# Side-chain changes in a minibinder against a DUF4878 protein

The target was a DUF4878 domain-containing protein from the Bacteroidota/Chlorobiota group.

Target sequence: MKRIAIFSLVALFLSCAGKQDLSPSETSKIVVESFYNKDNTTLKKHTTPEGFEGLKMIQDLMTAGKSGDSNFKVLEETSDDKTAWVRFTTSYEENPELFKLLKVDGQWKVTQQGPREKGPF

Starting binder sequence: SEEDEIMEKAIEIALDDKEKGKEYGKKLKAAKSPEERLKVLKEVGDEVDGGSAMNGSAWLAKLANKLRNQ

Folding the sequences together gives this model.
Amino acid sequence: MKRIAIFSLVALFLSCAGKQDLSPSETSKIVVESFYNKDNTTLKKHTTPEGFEGLKMIQDLMTAGKSGDSNFKVLEETSDDKTAWVRFTTSYEENPELFKLLKVDGQWKVTQQGPREKGPF
Amino acid sequence: SEEDEIMEKAIEIALDDKEKGKEYGKKLKAAKSPEERLKVLKEVGDEVDGGSAMNGSAWLAKLANKLRNQ
């Protein structure tokens, strides 16, 4: 009974996950890595149009993409059903970074936060 | 130059501080590579959005583009 119920719950989650149920933190990792690697197909897929526009503009200032392990580590994450915030570190930069994400059509996408918009942390 | 004036004005608007616009404008003029310029823009961005340098610099770049195209 317990093994059947546990298996059923896991199967239900996996079925929902088949619709790209990446977490806010998993999405943030993909975005920051795609940004530095200059993988703009992936970057565009995981950002809102507003987020992509801004990140692409500053990315174009880089001479070449960066490779190597990002060493992505989540410091803090919070979310409700529409919005998420992720504070994280990478090997690309000395200081932590903060992303705002919106859920768009069931998928988390990194977006442009407003100027001076203070995150939850 | 015209681009330098655009960037100084964009930074002044972003930080609501004319003196900081001038200060960062000097740093941008002194930058010797695209990577150094990106680093300065991220410094401004961090000041705009504390702890969100990539977002703040992206927003700054968008603002500068709007001023350039008017």
């Amino acid at each position: 009974m317990k093994r059947i119920a546990i298996f059923s719950l896991v199967a239900l989650f996996l079925s929902c996950a088949g619709k790209q149920d990446l977490s806010p933190s998993e999405t943030s990792k993909i975005v920051v890595e795609s940004f530095y690697n200059k993988d703009n197909t992936t970057l565009k897929k995981h950002t809102t149009p507003e987020g992509f526009e801004g990140l692409k503009m500053i990315q174009d200032l880089m001479t070449a993409g960066k490779s190597g392990d990002s060493n992505f580590k989540v410091l803090e994450e919070t979310s409700d059903d529409k919005t998420a915030w992720v504070r994280f570190t990478t090997s690309y930069e000395e200081n932590p970074e903060l992303f705002k994400l919106l859920k768009v059509d069931g998928q988390w996408k990194v977006t442009q936060q407003g100027p001076r918009e203070k995150g939850p942390f | 130059s015209e681009e330098d004036e655009i960037m100084e004005k964009a930074i002044e608007i972003a930080l609501d501080d004319k003196e900081k616009g001038k200060e960062y404008g000097k740093k941008l003029k002194a930058a010797k590579s695209p990577e150094e310029r990106l680093k300065v823009l991220k410094e401004v961005g961090d000041e705009v959005d504390g702890g969100s340098a990539m977002n703040g610099s992206a927003w700054l770049a968008k603002l500068a583009n709007k001023l350039r195209n008017q």

All structures and effects described here were computed predictions of the interface, not measurements.

## 1. Lys42→Tyr/Ser52→His/Met54→Lys

Lys42→Tyr/Ser52→His/Met54→Lys was predicted to diminish binding greatly relative to the starting design, which remained the baseline. Binder Lys42 had formed a salt bridge with target Glu93, Ser52 had hydrogen-bonded to target Glu97 and Leu98, and Met54 had nestled among target Phe35, Leu55, Glu97 and Phe99. The variant could not be placed reliably. Burying a charge in that largely nonpolar pocket was one plausible cause.

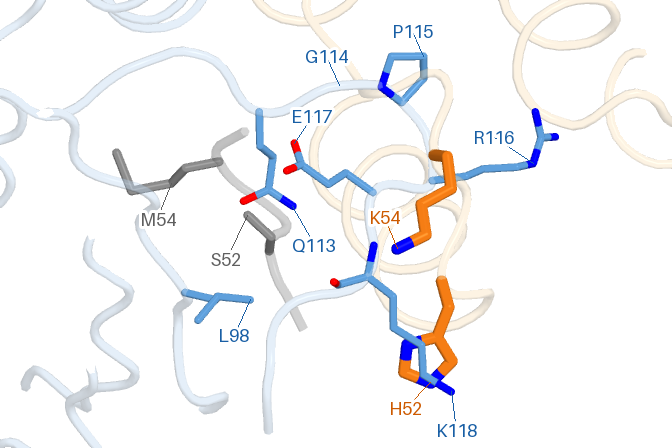
Met54→Lys and Ser52→His overlaid on the baseline pose near target Leu98 and Gln113 to Lys118, with old side chains gray, new ones orange and target residues blue. Dashes in these pictures mark polar contacts in a single prediction; the text follows the consensus of the predictions, so the two can differ.

## 2. Glu35→Tyr/Leu38→Ile

Glu35→Tyr/Leu38→Ile was predicted to be tolerated, with binding about unchanged, and was not adopted. In binder helix 3, position 35 made no lasting target contact with either side chain, while Ile38 rested against target Leu61 as leucine had. The isomers seemed interchangeable here, although binder Asp49 lost its hydrogen bond to the backbone of target Arg116.

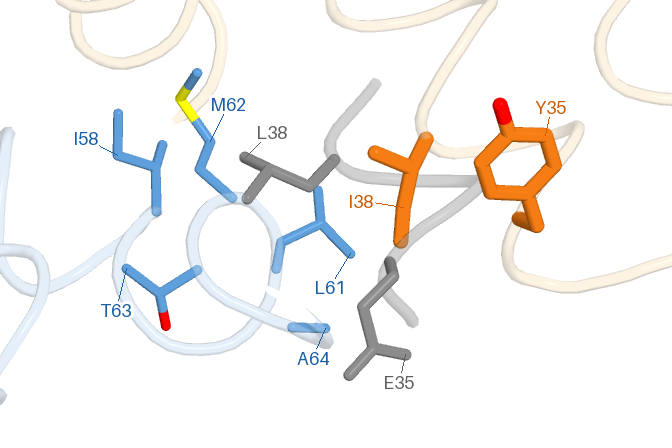
Leu38→Ile and Glu35→Tyr, with target Ile58, Leu61 and Met62.

## 3. Glu35→Leu/Met54→Val

With Glu35→Leu/Met54→Val, predicted binding was much weaker, and the baseline stood. Binder position 35 again stayed out of the interface. Val54, in helix 4, still met target Phe35 and Glu97 but no longer reached Leu55 or Phe99, and hydrogen bonds from binder Asp49, Ala53 and Lys62 disappeared. The short, branched valine probably left the pocket underfilled.

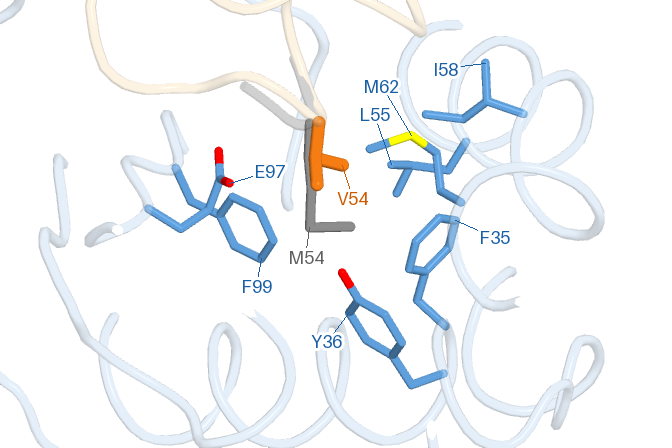
Met54→Val among target Phe35, Leu55, Glu97 and Phe99.

## 4. Pro34→Ile/Met54→Lys

Pro34→Ile/Met54→Lys was expected to reduce affinity sharply and was discarded. No dependable binding arrangement emerged. Binder Pro34 had made no persistent target contact, so suspicion fell again on lysine in the hydrophobic site of Met54, though an effect of the proline mutation on helix 3 could not be excluded.

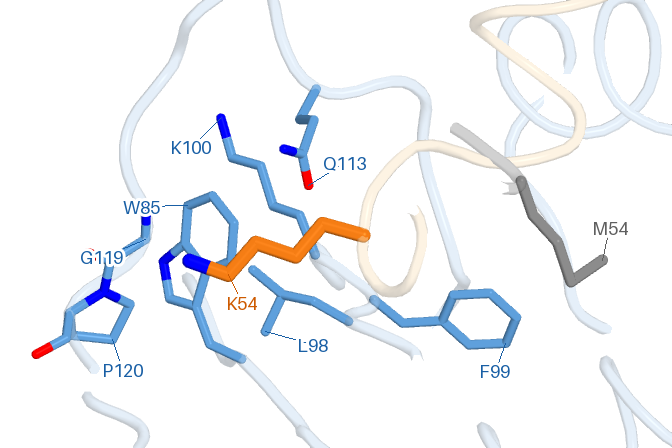
Met54→Lys overlaid on the baseline pose, with target Trp85, Leu98, Phe99 and Lys100.

## 5. Ala14→Met/Trp59→Tyr

Ala14→Met/Trp59→Tyr was predicted to boost binding, and the variant became the baseline. In binder helix 1, position 14 exchanged a backbone hydrogen bond to target Arg116 for contact with Pro115. In helix 4, Tyr59 kept tryptophan's contacts with target Gln112 and Pro115 and added Gly114. Elsewhere, binder Asp46 gained a hydrogen bond to target Asn95, while binder Asp49 and Ser52 each lost one. Methionine and aromatic rings both suit a proline surface, so either mutation could have helped.

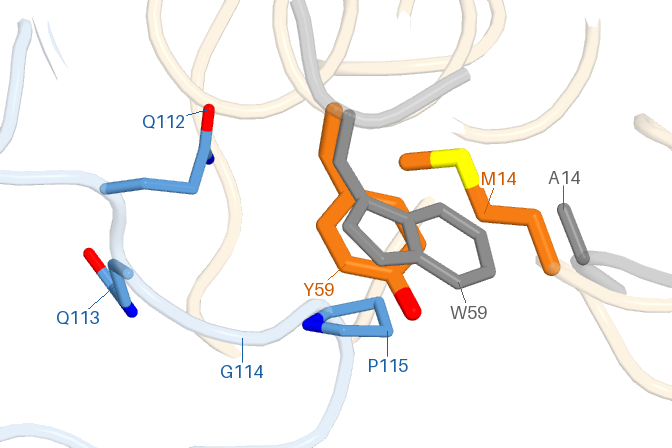
Trp59→Tyr and Ala14→Met beside target Gln112 to Pro115.

## 6. Val48→Phe/Ser52→Arg

Val48→Phe/Ser52→Arg made the design less likely to bind, by the model, and was not kept. Binder Phe48 retained valine's contact with target Pro115 and also engaged Arg116. In the adjoining binder loop, Arg52 gave up serine's hydrogen bond to target Glu97, instead lying against Leu98 and bonding to Gln113 and the Glu117 backbone. Binder Ile13 and Asp46 also lost hydrogen bonds, and the new contacts apparently did not compensate.

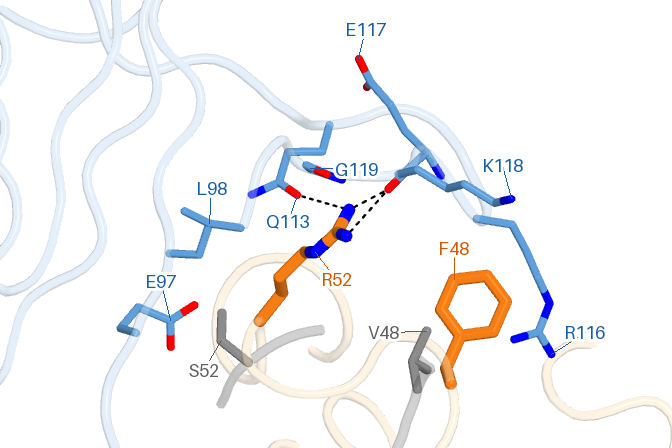
Ser52→Arg and Val48→Phe near target Glu97, Leu98, Gln113, Arg116 and Glu117.

## 7. Gly50→Ser/Asn55→His

Predicted binding was weaker after Gly50→Ser/Asn55→His, leaving the baseline unchanged. Binder loop position 50 only grazed the target in either form. In helix 4, Asn55 had hydrogen-bonded to target Glu97, Gln112 and Gln113. Histidine kept only part of that network, while reaching target Leu55, Phe99 and the Thr111 backbone. The cost may have come from the rearranged bonds or from losing glycine's flexibility.

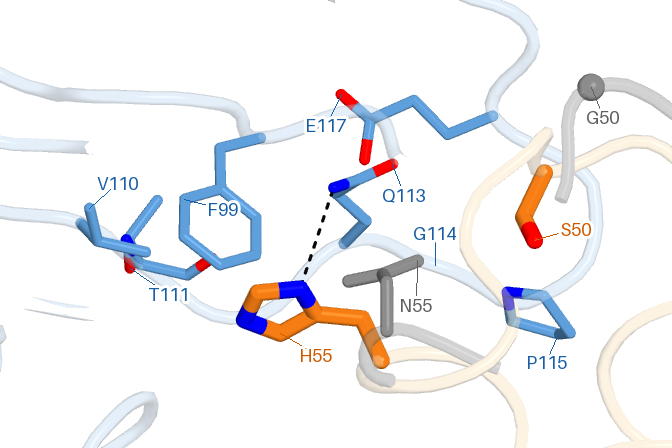
Asn55→His and Gly50→Ser, with target Phe99, Thr111, Gln113 and Glu117.

## 8. Asp16→Trp/Ala58→Leu

Asp16→Trp/Ala58→Leu was predicted to be severely damaging and was dropped. Binder Asp16, in a loop, had touched target Arg116, and Ala58, in helix 4, had sat against target Gly54 and Leu55. The variant had no well-defined bound position. A glycine lets a neighboring helix approach closely, so leucine may have wedged the two apart, though the bulky tryptophan could also have interfered.

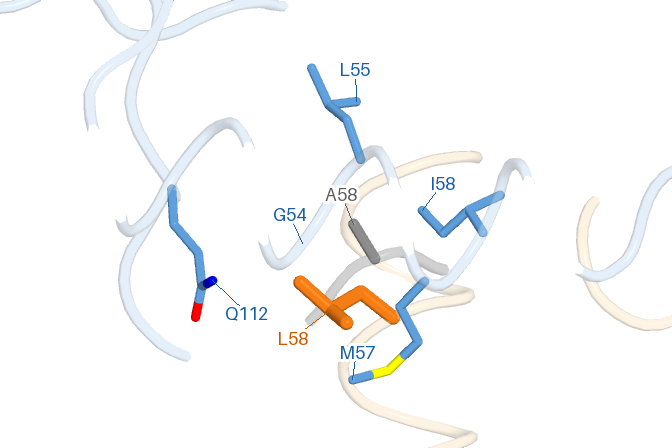
Ala58→Leu facing target Gly54, Leu55, Met57 and Ile58.

## 9. Glu3→Ile/Ile13→Lys

A large drop in affinity was expected from Glu3→Ile/Ile13→Lys, and neither mutation was retained. In binder helix 1, position 3 had no stable target contact before or after. Lys13 lost the backbone hydrogen bond that Ile13 had made to target Arg116, and the bond from binder Asp46 to target Asn95 also vanished. These modest changes did not explain so large an effect.

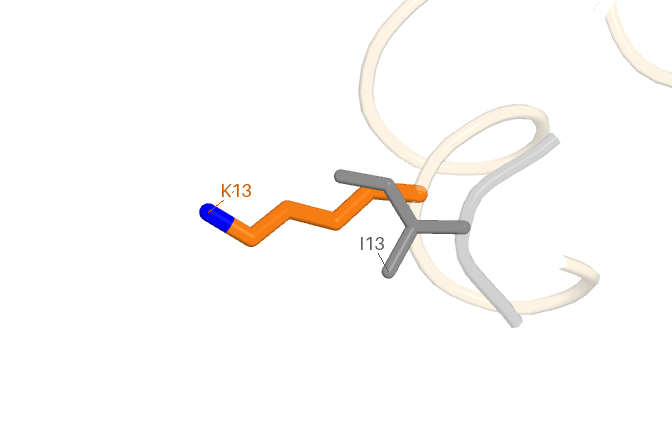
Ile13→Lys, with no target residue near enough to be shown.

## 10. Lys42→Arg/Ala61→Thr/Lys62→Arg

Lys42→Arg/Ala61→Thr/Lys62→Arg gave far weaker predicted binding, so the baseline held. Binder Arg42 added a salt bridge to target Glu97, Arg62 formed one with target Glu53, and Thr61 reached target Ile58 as well as Met57. However, binder Leu38 parted from target Leu61, and binder Ser57 from target Ile58. The larger side chains may have disturbed the seating of the helices, a cost that surface salt bridges often fail to repay.

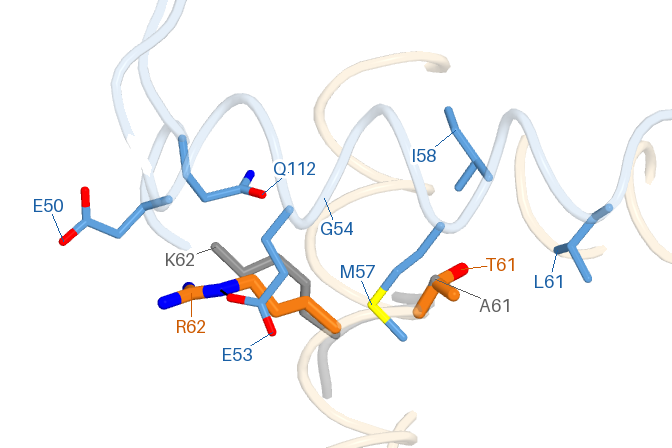
Lys62→Arg and Ala61→Thr along target Glu50, Glu53, Met57 and Ile58.

## 11. Leu38→Val/Met54→Phe

By the model, Leu38→Val/Met54→Phe left the design much less likely to bind, and it was set aside. Binder Phe54 kept methionine's partners and added target Tyr36, Leu55 and Met62, whereas the shorter Val38 held target Leu61 but lost Met62. The rigid ring may have crowded the pocket despite touching more of it, but its effect could not be separated from that of the valine.

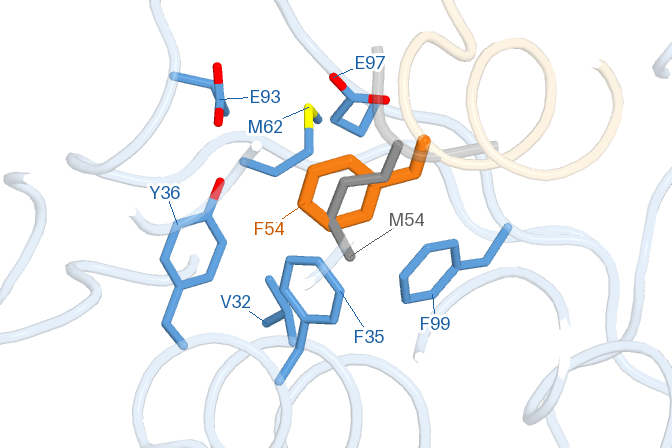
Met54→Phe among target Val32, Phe35, Tyr36, Met62 and Phe99.

## 12. Leu38→Tyr/Val48→Phe/Ala53→Leu

Leu38→Tyr/Val48→Phe/Ala53→Leu was predicted to diminish binding substantially and was not carried forward. Binder Tyr38 lost target Leu61, Phe48 shifted from target Pro115 to Arg116, and Leu53 leaned on target Glu93. Binder Lys42 no longer lay against that glutamate, and Lys62 lost its hydrogen bond to target Glu50. The added bulk seemed to displace existing contacts.

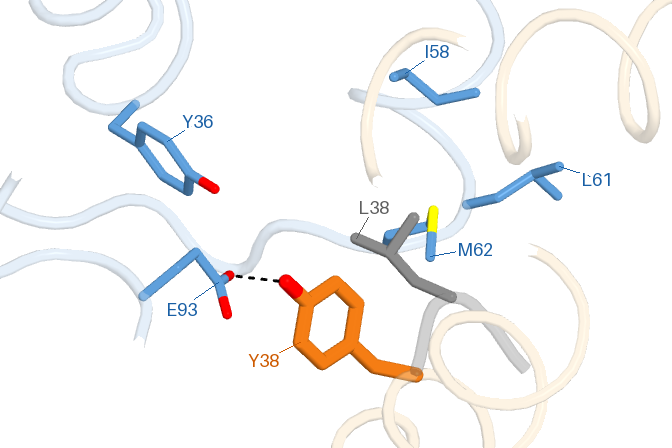
Leu38→Tyr near target Tyr36, Leu61, Met62 and Glu93.

## 13. Asn55→Met/Ala58→Leu

For Asn55→Met/Ala58→Leu, predicted binding was far weaker, and the baseline was retained. The complex could not be modelled with confidence. Methionine removed the amide through which binder Asn55 had bonded to target Gln112 and Gln113, while leucine again put bulk opposite target Gly54. The resemblance to trial 8 suggested crowding at binder position 58, without isolating it.

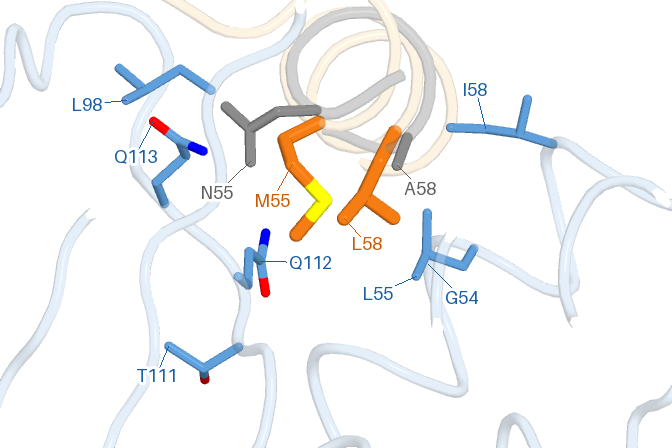
Asn55→Met and Ala58→Leu, with target Gly54, Leu55, Gln112 and Gln113.

## 14. Ile13→Lys/Ala53→Ile

Ile13→Lys/Ala53→Ile was expected to reduce affinity greatly and was rejected. No convincing bound arrangement was found. Binder Ile13 and Ala53 had bonded through their backbones to target Arg116 and Glu97, respectively, so lost side-chain contacts offered no explanation. A new charge in helix 1 or a branched residue at the start of helix 4 might have shifted those backbones.

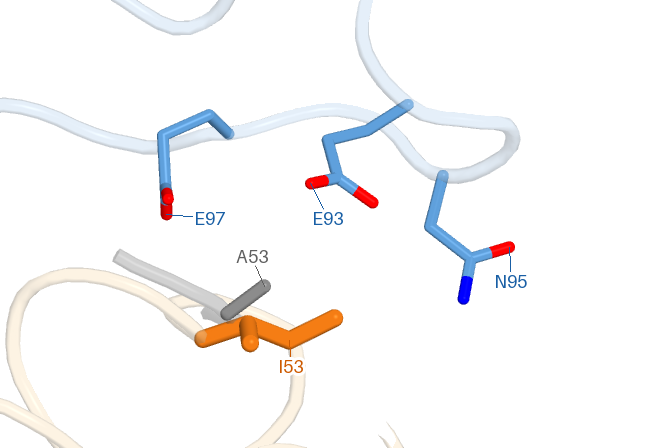
Ala53→Ile beside target Glu93, Asn95 and Glu97.

## 15. Ser52→Phe/Ala58→Glu/Lys62→Tyr

The combination Ser52→Phe/Ala58→Glu/Lys62→Tyr was predicted to be highly damaging and went no further. Its position on the target was uncertain. The binder lost the serine that had bonded to target Glu97 and the lysine that had bonded to the target's Glu50 backbone. Glu58 also brought size and negative charge to the close approach at target Gly54, on an already acidic helix. Any of these could have contributed.

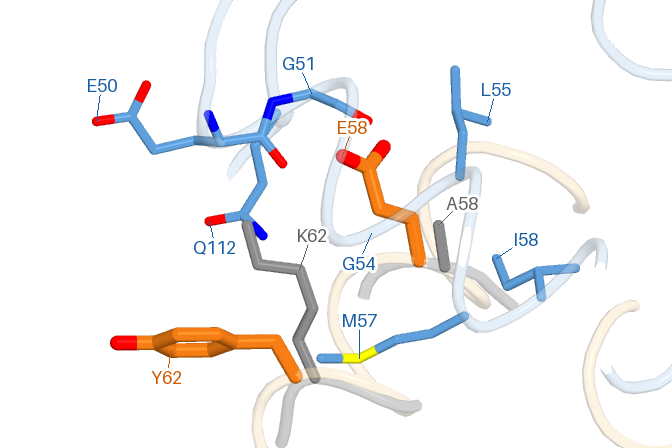
Ala58→Glu and Lys62→Tyr, with target Glu50, Gly54, Met57 and Gln112.

## 16. Pro34→Lys/Met54→Leu/Asn55→Lys

With Pro34→Lys/Met54→Leu/Asn55→Lys, the model judged binding much less likely, and the baseline stayed. Binder position 34 remained outside the interface. Leu54 traded target Val32 for Met62, while Lys55 lost asparagine's bonds to target Gln112 and Gln113 and reached the Glu117 backbone instead. Binder Tyr59 also separated from target Gln112. A poorer pocket fit and a loosened hold on this target loop were both plausible causes.

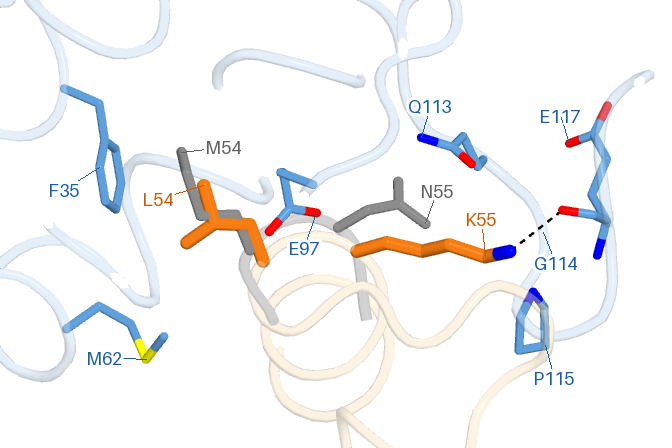
Met54→Leu and Asn55→Lys near target Phe35, Met62, Glu97, Gln113 and Glu117.

## 17. Asn55→Met/Ser57→Val

Asn55→Met/Ser57→Val was expected to enhance affinity, and both mutations entered the baseline. Binder Met55 gave up asparagine's side-chain hydrogen bonds but lay against target Leu55, Phe99, Gln112 and Gln113, keeping a backbone bond to Gln112. Val57 extended serine's contact with target Ile58 to Met62. Together they probably buried more nonpolar surface around binder Met54. The result also pointed to Ala58→Leu as the main liability in trial 13.

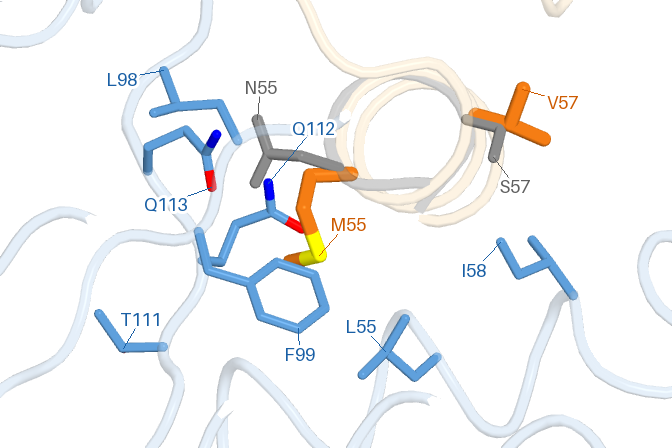
Asn55→Met and Ser57→Val, with target Leu55, Ile58, Phe99 and Gln112.

## 18. Met14→Ala/Asp46→Arg/Gly50→Pro

Met14→Ala/Asp46→Arg/Gly50→Pro left predicted binding essentially level and was not adopted. Binder Ala14 lost contact with target Pro115 but kept the backbone bond to Arg116 that Met14 made in this baseline. Arg46 only brushed target Asn95, to which aspartate had hydrogen-bonded, and Pro50 scarcely reached target Arg116. New hydrogen bonds from binder Val48 and Asp49 may have offset the losses.

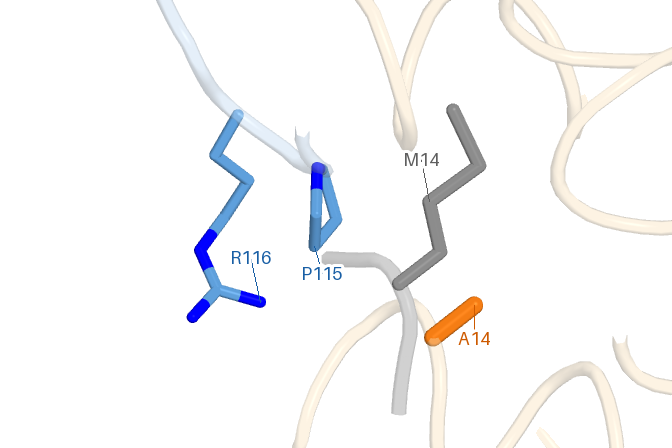
Met14→Ala beside target Pro115 and Arg116.

## 19. Met14→Ala/Asp49→Val/Gly50→Pro

Met14→Ala/Asp49→Val/Gly50→Pro was predicted to be advantageous and became the baseline. Binder Ala14 behaved as in trial 18. Val49 replaced a salt bridge to target Lys118 with packing against Gln113, and Pro50 settled against target Arg116 and Lys118. Binder Val48 gained a hydrogen bond to the target backbone at Arg116, as did Gly51 and Ser52 at target Leu98. Comparison with trial 18 suggested that Val49 helped seat the loop, although keeping Asp46 may also have mattered.

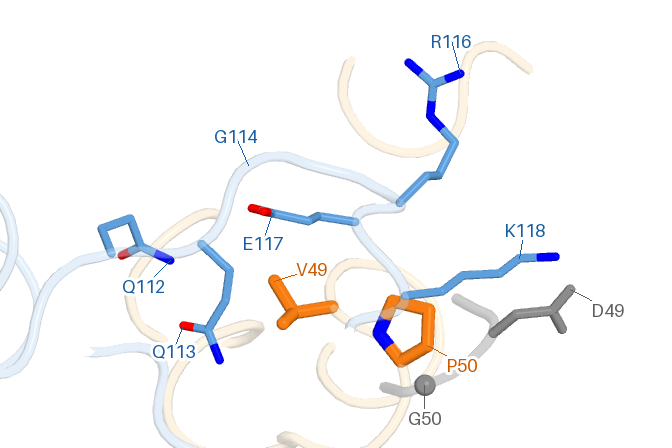
Gly50→Pro and Asp49→Val near target Gln113, Arg116 and Lys118, with the previous binder overlaid on the new pose.

## The final design

The variant from trial 19 was the best overall, with far stronger predicted binding than the start and a confidently modelled interface. It carried Asp49→Val/Gly50→Pro/Asn55→Met/Ser57→Val/Trp59→Tyr, position 14 having returned to alanine.

Final binder sequence: SEEDEIMEKAIEIALDDKEKGKEYGKKLKAAKSPEERLKVLKEVGDEVVPGSAMMGVAYLAKLANKLRNQ

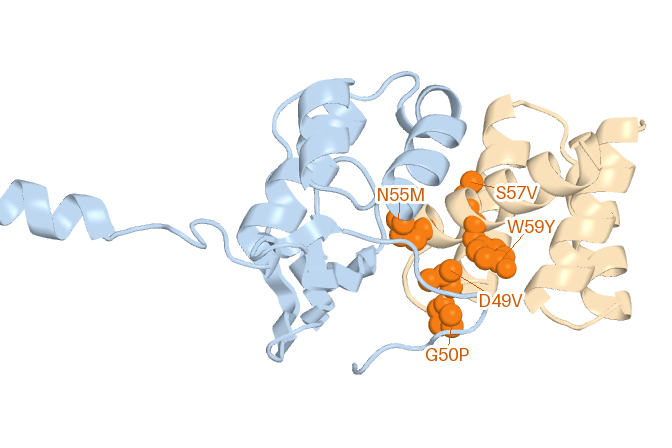
The final complex, with the target pale blue, the binder pale orange and side chains that differ from the start as orange spheres.

## What the predictions favored

Binder helix 4 carried much of the interface. The predictions favored flexible, nonpolar methionines at positions 54 and 55, against the target patch formed by Phe35, Leu55 and Phe99. Around them, the best design placed Val57 on target Ile58, a small Ala58 opposite target Gly54, aromatic Tyr59 on target Pro115, and Lys62 at the target's Glu50 backbone.

In the preceding binder loop, the favored arrangement combined nonpolar Val49 and Pro50 with small Gly51 and Ser52, which bonded to the backbone of target Leu98. Helix 3 supplied an aliphatic residue at position 38 for target Leu61, and Lys42 for target Glu93.

The predictions disfavored every variant that replaced binder Met54, whether with lysine, valine, leucine or phenylalanine, as well as those that enlarged Ser52, Ala53 or Ala58 or put lysine at position 13. Because mutations always came in groups, these individual preferences remained inferences. Overall, close nonpolar fit and backbone hydrogen bonding were favored over extra bulk or additional salt bridges.